# Side-chain swaps in a minibinder for molybdopterin oxidoreductase

The target is molybdopterin oxidoreductase from Thermotogota, possibly a single domain of it.

Target sequence: MNRIVCVQCPVGCKIKFELVDGKLTKIEGNKCPRGLDYLKDELADPKRIIPTSVRVIDGEYELVSVKTSKPISKKYIPQLMEILKKIKINAPVKVGDVVLKNFMNTNVDIIATRSVSKRDVPK

Starting binder: GEYEYEYYMGKFYRAKTKAEKAKALDKIIEDMKKYKLFSEEVEKKLKELYDKGDYITLDLLVYFVMIMQ

Predicted starting complex, target first:
């Protein structure tokens, strides 16, 4: 029997559910729609590559696109924002450059996905 | 979707002036209106983040709306 306790409100519903072929088929005990959303989030914690940007010093552009080197949980997005806001990297930037190593001891790096030249490089 | 995120954020990254970035942001907001997670609150937050120069958080919010749905 599969059960969780919903923590979205003080009621604390006990929710019973069944999975068939990895899909929810039977849900009982929820008192409000938030309980269902909570269950879906707990069952489906998909990790994913998360893209964003980082500021570049002396670059042709002031930002460079970055991504996580491996899939991570979306729960890390607030910490990712807070840490990356404080980082500025010097041009030139090349694809694959490690902007931040071992983010929060997750063994996940933040890597550049585009090149950014220094702004006074002749072309 | 992922294409729209890359396309519109690409324009934002490559904008060299404040006026160009503002124009790129206007286009991002216009395209976002078709997404389920878009709201006037999201639009207001994006403009606030832009005014603060918090482009990292802005980028993540665009990703959230266009991709994570």
């Amino acid at each position: 029997m599969n059960r969780i306790v919903c923590v979205q409100c003080p009621v604390g519903c006990k929710i019973k559910f069944e999975l068939v072929d990895g899909k929810l088929t039977k849900i009982e005990g929820n008192k409000c729609p938030r309980g269902l959303d909570y269950l879906k989030d707990e069952l489906a914690d998909p990790k994913r590559i998360i893209p964003t940007s980082v500021r570049v010093i002396d670059g042709e552009y002031e930002l460079v696109s970055v991504k996580t080197s491996k899939p991570i949980s979306k729960k890390y997005i607030p910490q990712l924002m807070e840490i990356l806001k404080k980082i500025k990297i010097n041009a030139p930037v090349k694809v694959g450059d490690v902007v931040l190593k071992n983010f929060m001891n997750t063994n996940v790096d933040i890597i550049a996905t585009r090149s950014v030249s220094k702004r006074d490089v002749p072309k | 979707g992922e294409y729209e995120y890359e396309y519109y954020m690409g324009k934002f990254y490559r904008a060299k002036t404040k006026a160009e970035k503002a124009k790129a942001l206007d286009k991002i907001i216009e395209d976002m209106k078709k997404y389920k997670l878009f709201s006037e609150e999201v639009e207001k937050k994006l403009k606030e983040l832009y005014d603060k120069g918090d482009y990292i958080t802005l980028d993540l919010l665009v990703y959230f709306v266009m991709i994570m749905q």

Nothing here is measured: every structure and every effect on binding is a model's prediction.

## Trial 1

Problem: Assess whether swapping the binder's tyrosine 13 to threonine damages predicted binding.

Solution: It doesn't; predicted binding improves. Tyr13, in the binder's first helix, lies across the target's Ser53, Leu63 and Ser65. Threonine keeps only Leu63, while the binder's Asp59 gains close contact with the target's Ser53. The smaller side chain may let that region settle better. Thr13 joins the running best.

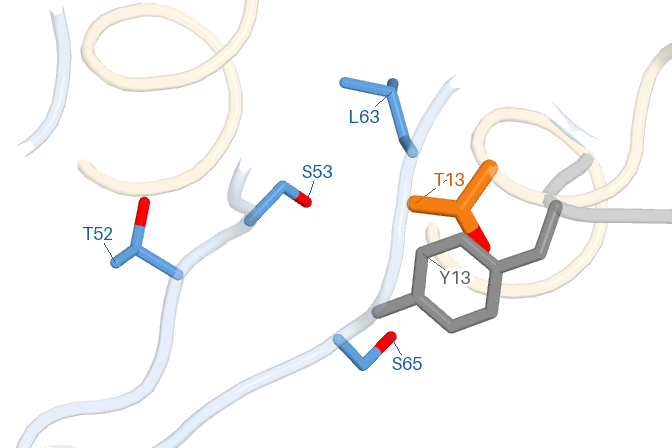
Tyrosine 13 to threonine near the target's Ser53, Leu63 and Ser65, with the old side chain gray, the new one orange and target residues blue. In every panel, a dashed line is a polar contact in that particular model; the description keeps to bonds found in a majority of the models.

## Trial 2

Problem: How would swapping the binder's leucine 60 to histidine change the interaction?

Solution: It is predicted to weaken it greatly. Leu60, in the fourth helix, rests against the target's Thr52 and Met81. Histidine trades Thr52 for Ile77, and the binder's Thr57 loses the target's Met81. A polar ring probably suits this greasy patch poorly. Leucine stays.

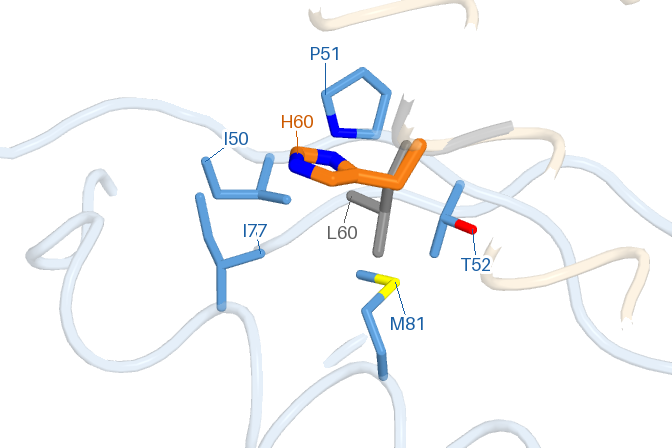
Leucine 60 to histidine, with the target's Thr52, Ile77 and Met81.

## Trial 3

Problem: True or false: swapping the binder's phenylalanine 12 to leucine strengthens predicted binding.

Solution: False; predicted binding gets much weaker. Phe12, in the first helix, covers the target's Leu63, which leucine only grazes. Both side chains are hydrophobic, so the ring's reach seems to matter. The running best is unchanged.

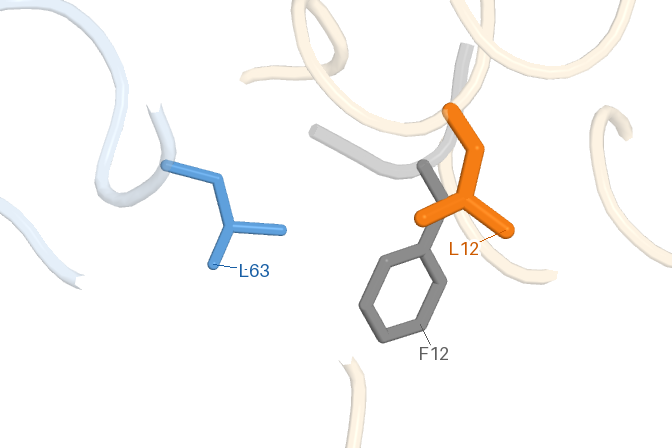
Phenylalanine 12 to leucine beside the target's Leu63.

## Trial 4

Problem: Statement: swapping the binder's tyrosine 5 to valine would impair recognition of the target. True?

Solution: True, modelled recognition is impaired. Tyr5, in the first helix, leans on the target's Pro51, a common partner for aromatic rings. Valine makes no lasting contact, and the binder moves. Its Tyr63 gains the target's Ile50, but contacts with the target's Ser53, Leu63 and Lys85 are lost. Tyr5 may help hold the binder in position, and it stays.

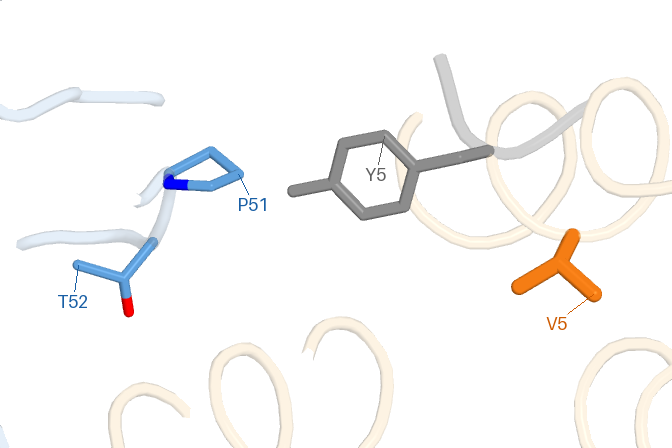
Tyrosine 5 to valine, with the target's Pro51 and Thr52.

## Trial 5

Problem: Evaluate the effect of swapping the binder's arginine 14 to glutamine on affinity.

Solution: Predicted affinity decreases. Arg14, in the first helix, touches the target's Tyr61 and Arg114. Glutamine keeps Tyr61 and removes the pairing of positive charges, but also loses contact with Arg114. That contact may be worth more than the repulsion costs. Arginine stays.

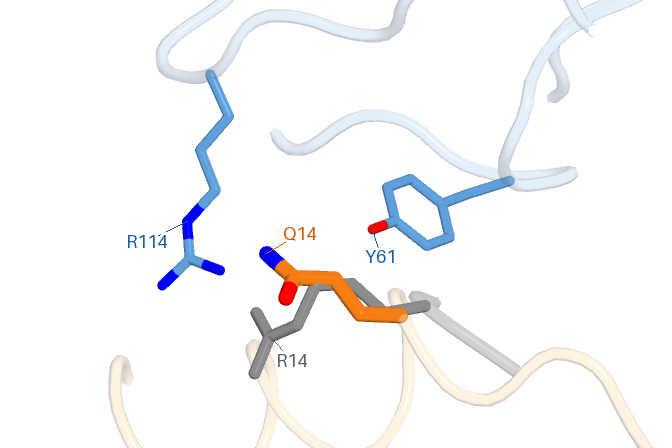
Arginine 14 to glutamine, with the target's Tyr61 and Arg114.

## Trial 6

Problem: Assess whether swapping the binder's tyrosine 55 to phenylalanine damages predicted binding.

Solution: It doesn't; predicted binding is stable. At this spot in the fourth helix, either ring sits against the target's Arg55 and Leu63, so the hydroxyl appears dispensable. With nothing gained, the running best keeps tyrosine.

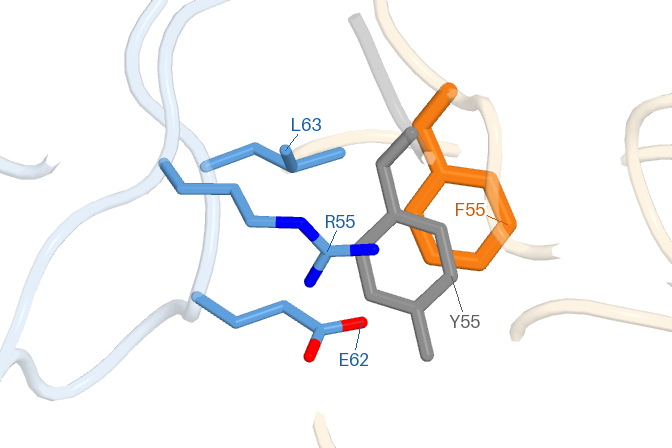
Tyrosine 55 to phenylalanine, with the target's Arg55, Glu62 and Leu63.

## Trial 7

Problem: How would swapping the binder's isoleucine 56 to threonine change the interaction?

Solution: It is predicted to strengthen it. Ile56, in the fourth helix, touches the target's Ser53 and Leu84, and its backbone hydrogen-bonds to Thr52. Threonine keeps that bond, adds one to Ser53's backbone and nestles among Thr52, Met81, Leu84 and Lys85. The new bond plausibly explains the gain, even as the binder's Leu60 loses the target's Thr52. Thr56 is carried forward.

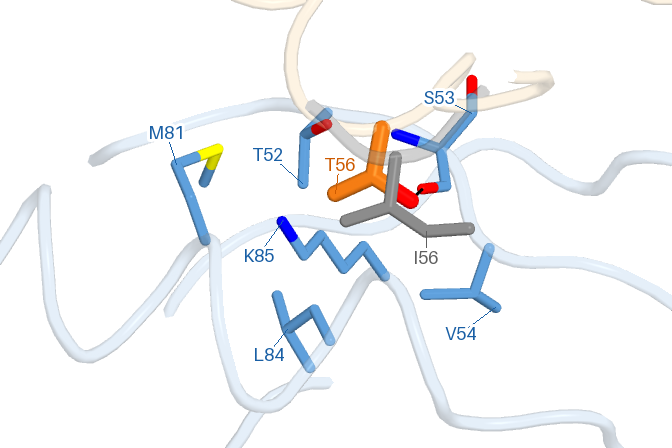
Isoleucine 56 to threonine among the target's Thr52, Ser53, Met81, Leu84 and Lys85.

## Trial 8

Problem: True or false: swapping the binder's tyrosine 55 to leucine and aspartate 59 to serine strengthens predicted binding.

Solution: False; predicted binding gets far weaker. In the fourth helix, Leu55 keeps the target's Leu63 but loses its Arg55. Ser59 still touches the target's Thr52 and hydrogen-bonds to Ser53, but lacks aspartate's bond to the Ser53 backbone. Either loss could be responsible, and neither swap is kept.

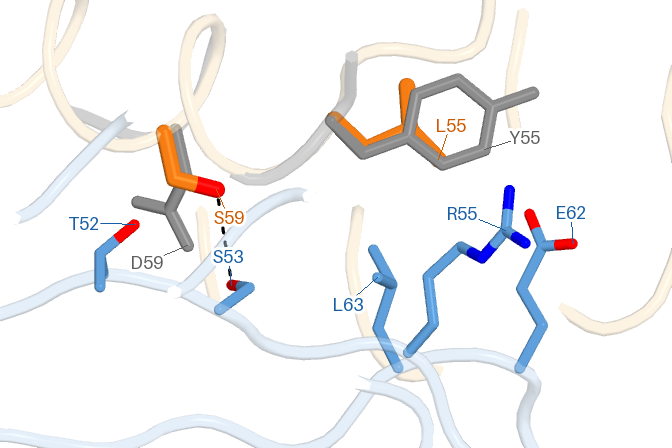
Tyrosine 55 to leucine and aspartate 59 to serine, with the target's Thr52, Ser53, Arg55 and Leu63.

## Trial 9

Problem: Statement: swapping the binder's phenylalanine 64 to leucine would impair recognition of the target. True?

Solution: Not true; modelled recognition stays steady. Phe64, in the fourth helix, meets the target's Gln8, Cys9 and Ile77, whereas leucine just brushes Ile77. The binder's Tyr63 gains a hydrogen bond to the target's Ile49 backbone, which may compensate. The running best retains Phe64.

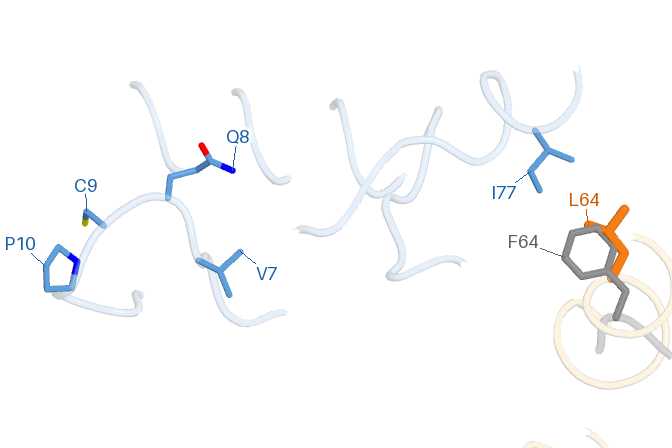
Phenylalanine 64 to leucine, with the target's Gln8, Cys9 and Ile77.

## Trial 10

Problem: Evaluate the effect of swapping the binder's tyrosine 63 to phenylalanine and methionine 68 to arginine on affinity.

Solution: Predicted affinity increases. Phe63, in the fourth helix, stays on the target's Pro51. In the binder's tail, Met68 touches the target's Arg48 and makes a backbone hydrogen bond to Arg34; arginine gives up both and lies near the like-charged Lys74. The binder's Phe64 picks up the target's Arg48, while its Lys21 loses close contact with the target's Glu62. These contacts don't explain the gain, and neither swap can take sole credit. Both join the running best.

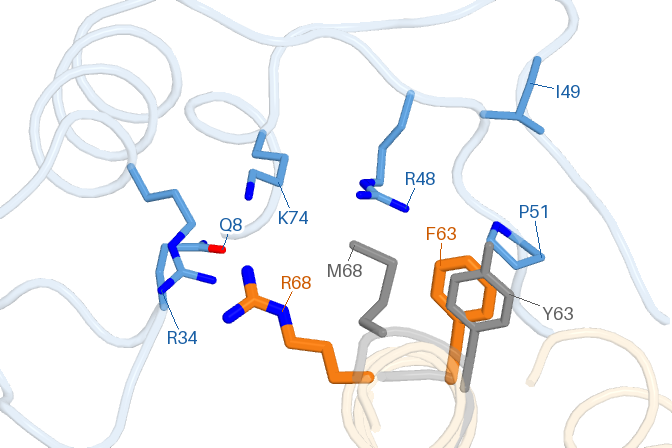
Tyrosine 63 to phenylalanine and methionine 68 to arginine, with the target's Arg34, Arg48, Pro51 and Lys74.

## Trial 11

Problem: Assess whether swapping the binder's leucine 60 to aspartate damages predicted binding.

Solution: It does; predicted binding suffers badly. Leu60 now sits among the target's Ile50, Ile77 and Met81. With aspartate, the binder cannot be placed reliably at all. Burying a charge among hydrophobic side chains is probably too costly, echoing the histidine result. Leucine stays.

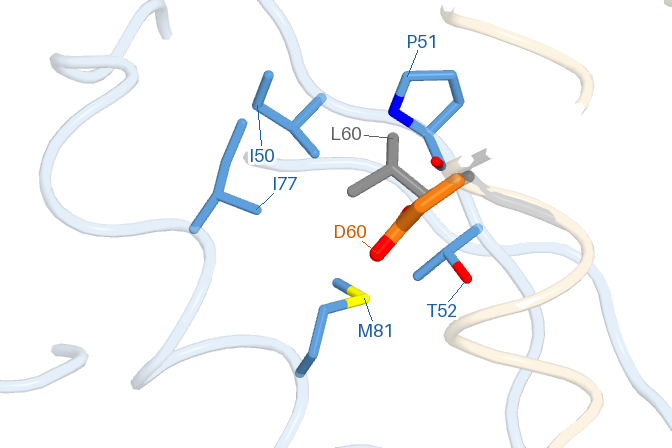
Leucine 60 to aspartate, laid onto the earlier design's pose, with the target's Ile50, Ile77 and Met81.

## Trial 12

Problem: How would swapping the binder's tyrosine 5 to lysine change the interaction?

Solution: It is predicted to weaken it sharply. Like valine, lysine loses the target's Pro51, and the binder repositions. Its Phe12, Thr13 and Arg14 leave the target's Leu63 and Tyr61, with Thr13 landing on the target's Pro51 and Thr52 instead. The ring again looks like an anchor, and it stays.

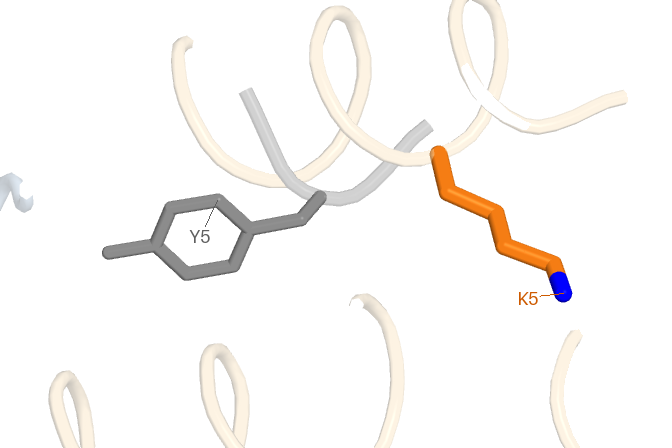
Tyrosine 5 to lysine, with the old binder laid onto the new pose and no target residue near enough to draw.

## Trial 13

Problem: True or false: swapping the binder's phenylalanine 12 to leucine strengthens predicted binding in the current running best.

Solution: False; predicted binding gets weaker, though less severely than in trial 3. Leucine again hardly reaches the target's Leu63. Contacts also reshuffle along the fourth helix, where the binder's Thr56 cedes the target's Thr52 and Met81 to its neighbours. Phe12 is retained.

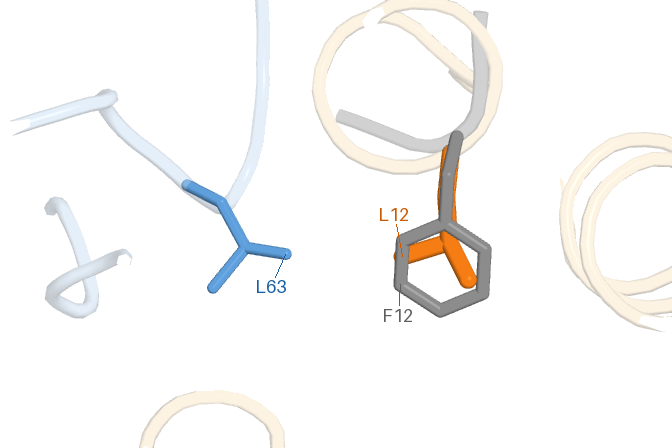
Phenylalanine 12 to leucine, shown with the target's Leu63.

## Trial 14

Problem: Statement: swapping the binder's aspartate 59 to leucine and phenylalanine 64 to tryptophan would impair recognition of the target. True?

Solution: True, modelled recognition is severely impaired. Leu59 forfeits aspartate's hydrogen bonds to the target's Ser53. Trp64 loses the target's Arg48, keeps Ile77 and reaches Pro10, Tyr38 and Lys74, while the binder's Thr56 and Leu60 shed contacts. Lost bonds, added bulk or both could be to blame. Neither swap is kept.

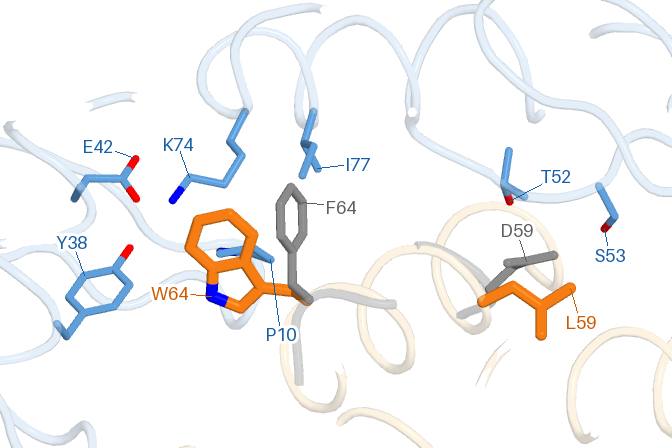
Aspartate 59 to leucine and phenylalanine 64 to tryptophan, with the old binder laid onto the new pose, near the target's Pro10, Tyr38, Ser53 and Ile77.

## Trial 15

Problem: Evaluate the effect of swapping the binder's lysine 16 to arginine and leucine 60 to isoleucine on affinity.

Solution: There is no discernible effect on predicted affinity. Arg16, in a loop, keeps lysine's contact with the target's Tyr61, adding a hydrogen bond to it and a salt bridge to Glu60. Ile60 exchanges the target's Ile50, Ile77 and Met81 for Thr52. A gain may offset a loss, or both swaps may be neutral. Neither is carried forward.

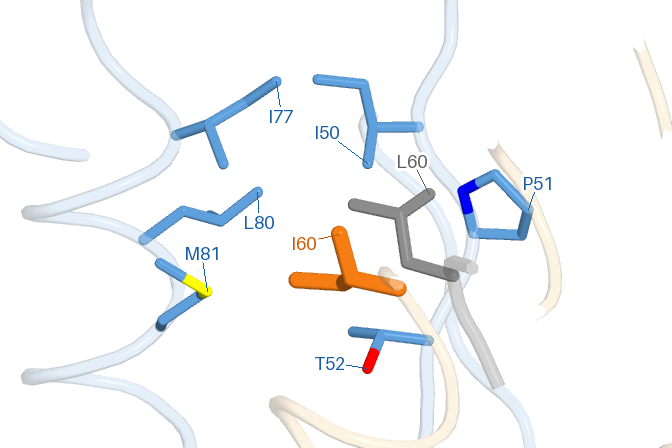
Leucine 60 to isoleucine, with the target's Ile50, Thr52, Ile77 and Met81.

## Trial 16

Problem: Assess whether swapping the binder's phenylalanine 12 to glutamate damages predicted binding.

Solution: It does; predicted binding suffers. Glutamate only skims the target's Ser53 and Leu63, and the binder's Asp54 loses its salt bridge to the target's Lys85, although new contacts form elsewhere. As with leucine, uncovering Leu63 is the likely cost. Phenylalanine stays.

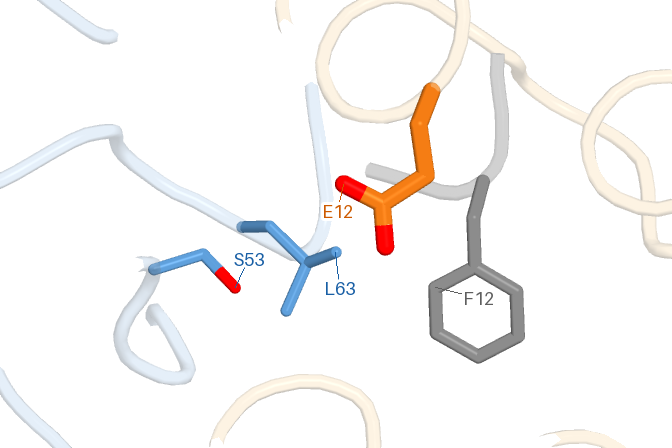
Phenylalanine 12 to glutamate, with the target's Ser53 and Leu63.

## Trial 17

Problem: How would swapping the binder's threonine 56 to serine change the interaction?

Solution: In the model, it likely wouldn't change it. Serine preserves the hydrogen bonds to the target's Thr52 and Ser53 and still touches Leu84 and Lys85. It loses close packing with Thr52 and Met81, and the binder's Asp54 loses its salt bridge. This suggests that the hydroxyl matters more than threonine's methyl. The running best keeps Thr56.

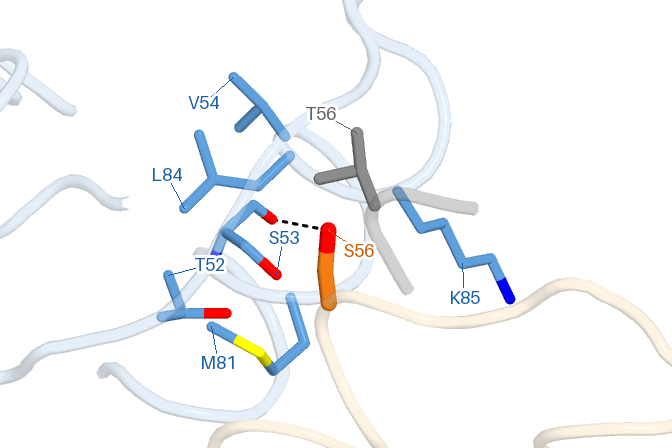
Threonine 56 to serine among the target's Thr52, Ser53, Met81, Leu84 and Lys85.

## Trial 18

Problem: True or false: swapping the binder's phenylalanine 64 to aspartate strengthens predicted binding.

Solution: False; predicted binding gets much weaker. Aspartate forms a salt bridge with the target's Lys74 but abandons Arg48 and Ile77, and contacts rearrange along the fourth helix. Since leucine is tolerated here, hydrophobic character probably matters more than the ring itself. Phe64 stays.

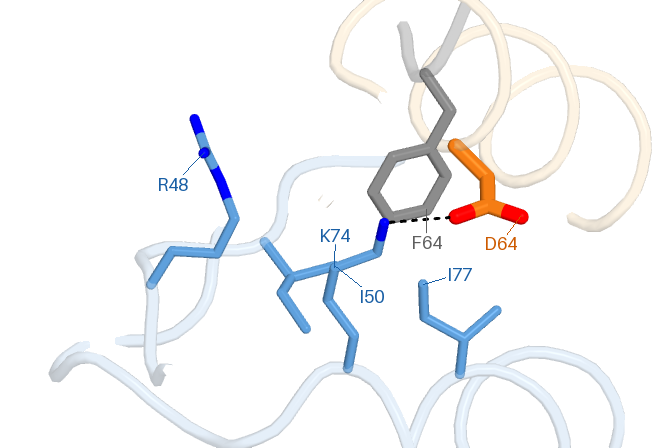
Phenylalanine 64 to aspartate, with the target's Arg48, Lys74 and Ile77.

## What the predictions favor

The best design comes from trial 10 and carries tyrosine 13 to threonine, isoleucine 56 to threonine, tyrosine 63 to phenylalanine and methionine 68 to arginine. It is predicted to bind far better than the starting binder, with a confidently modelled interface.

Final binder: GEYEYEYYMGKFTRAKTKAEKAKALDKIIEDMKKYKLFSEEVEKKLKELYDKGDYTTLDLLVFFVMIRQ

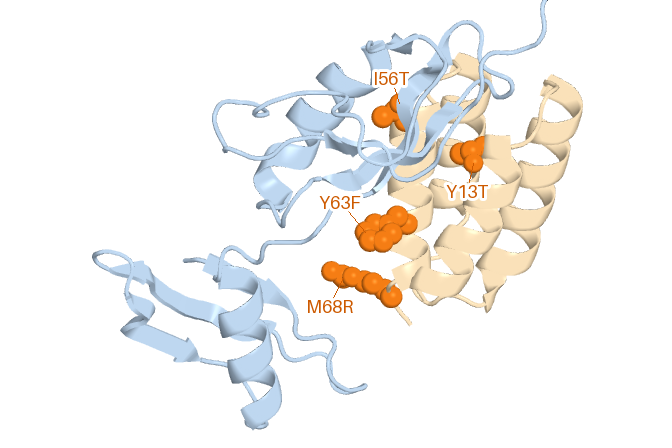
The final complex, with the target pale blue, the binder pale orange and side chains that differ from the start as orange spheres.

On the binder's first helix, the predictions favor rings at position 5, against the target's Pro51, and position 12, over its Leu63. Threonine does better than tyrosine at binder position 13, and arginine better than glutamine at 14, despite the target's nearby Arg114.

On the fourth helix, they favor a small hydroxyl side chain at 56 to hydrogen-bond with the target's Ser53 backbone. Asp59 bonds to the same residue and seems worth keeping, though it is only replaced in paired swaps. Either tyrosine or phenylalanine serves at binder position 55. Positions 60 and 64 suit hydrophobic side chains facing the patch around the target's Ile77, and Phe63 with Arg68 is supported only as a pair.

The predictions argue against removing the rings at binder positions 5 and 12, placing histidine or aspartate at 60, or trading hydrophobic contact at 64 for a salt bridge.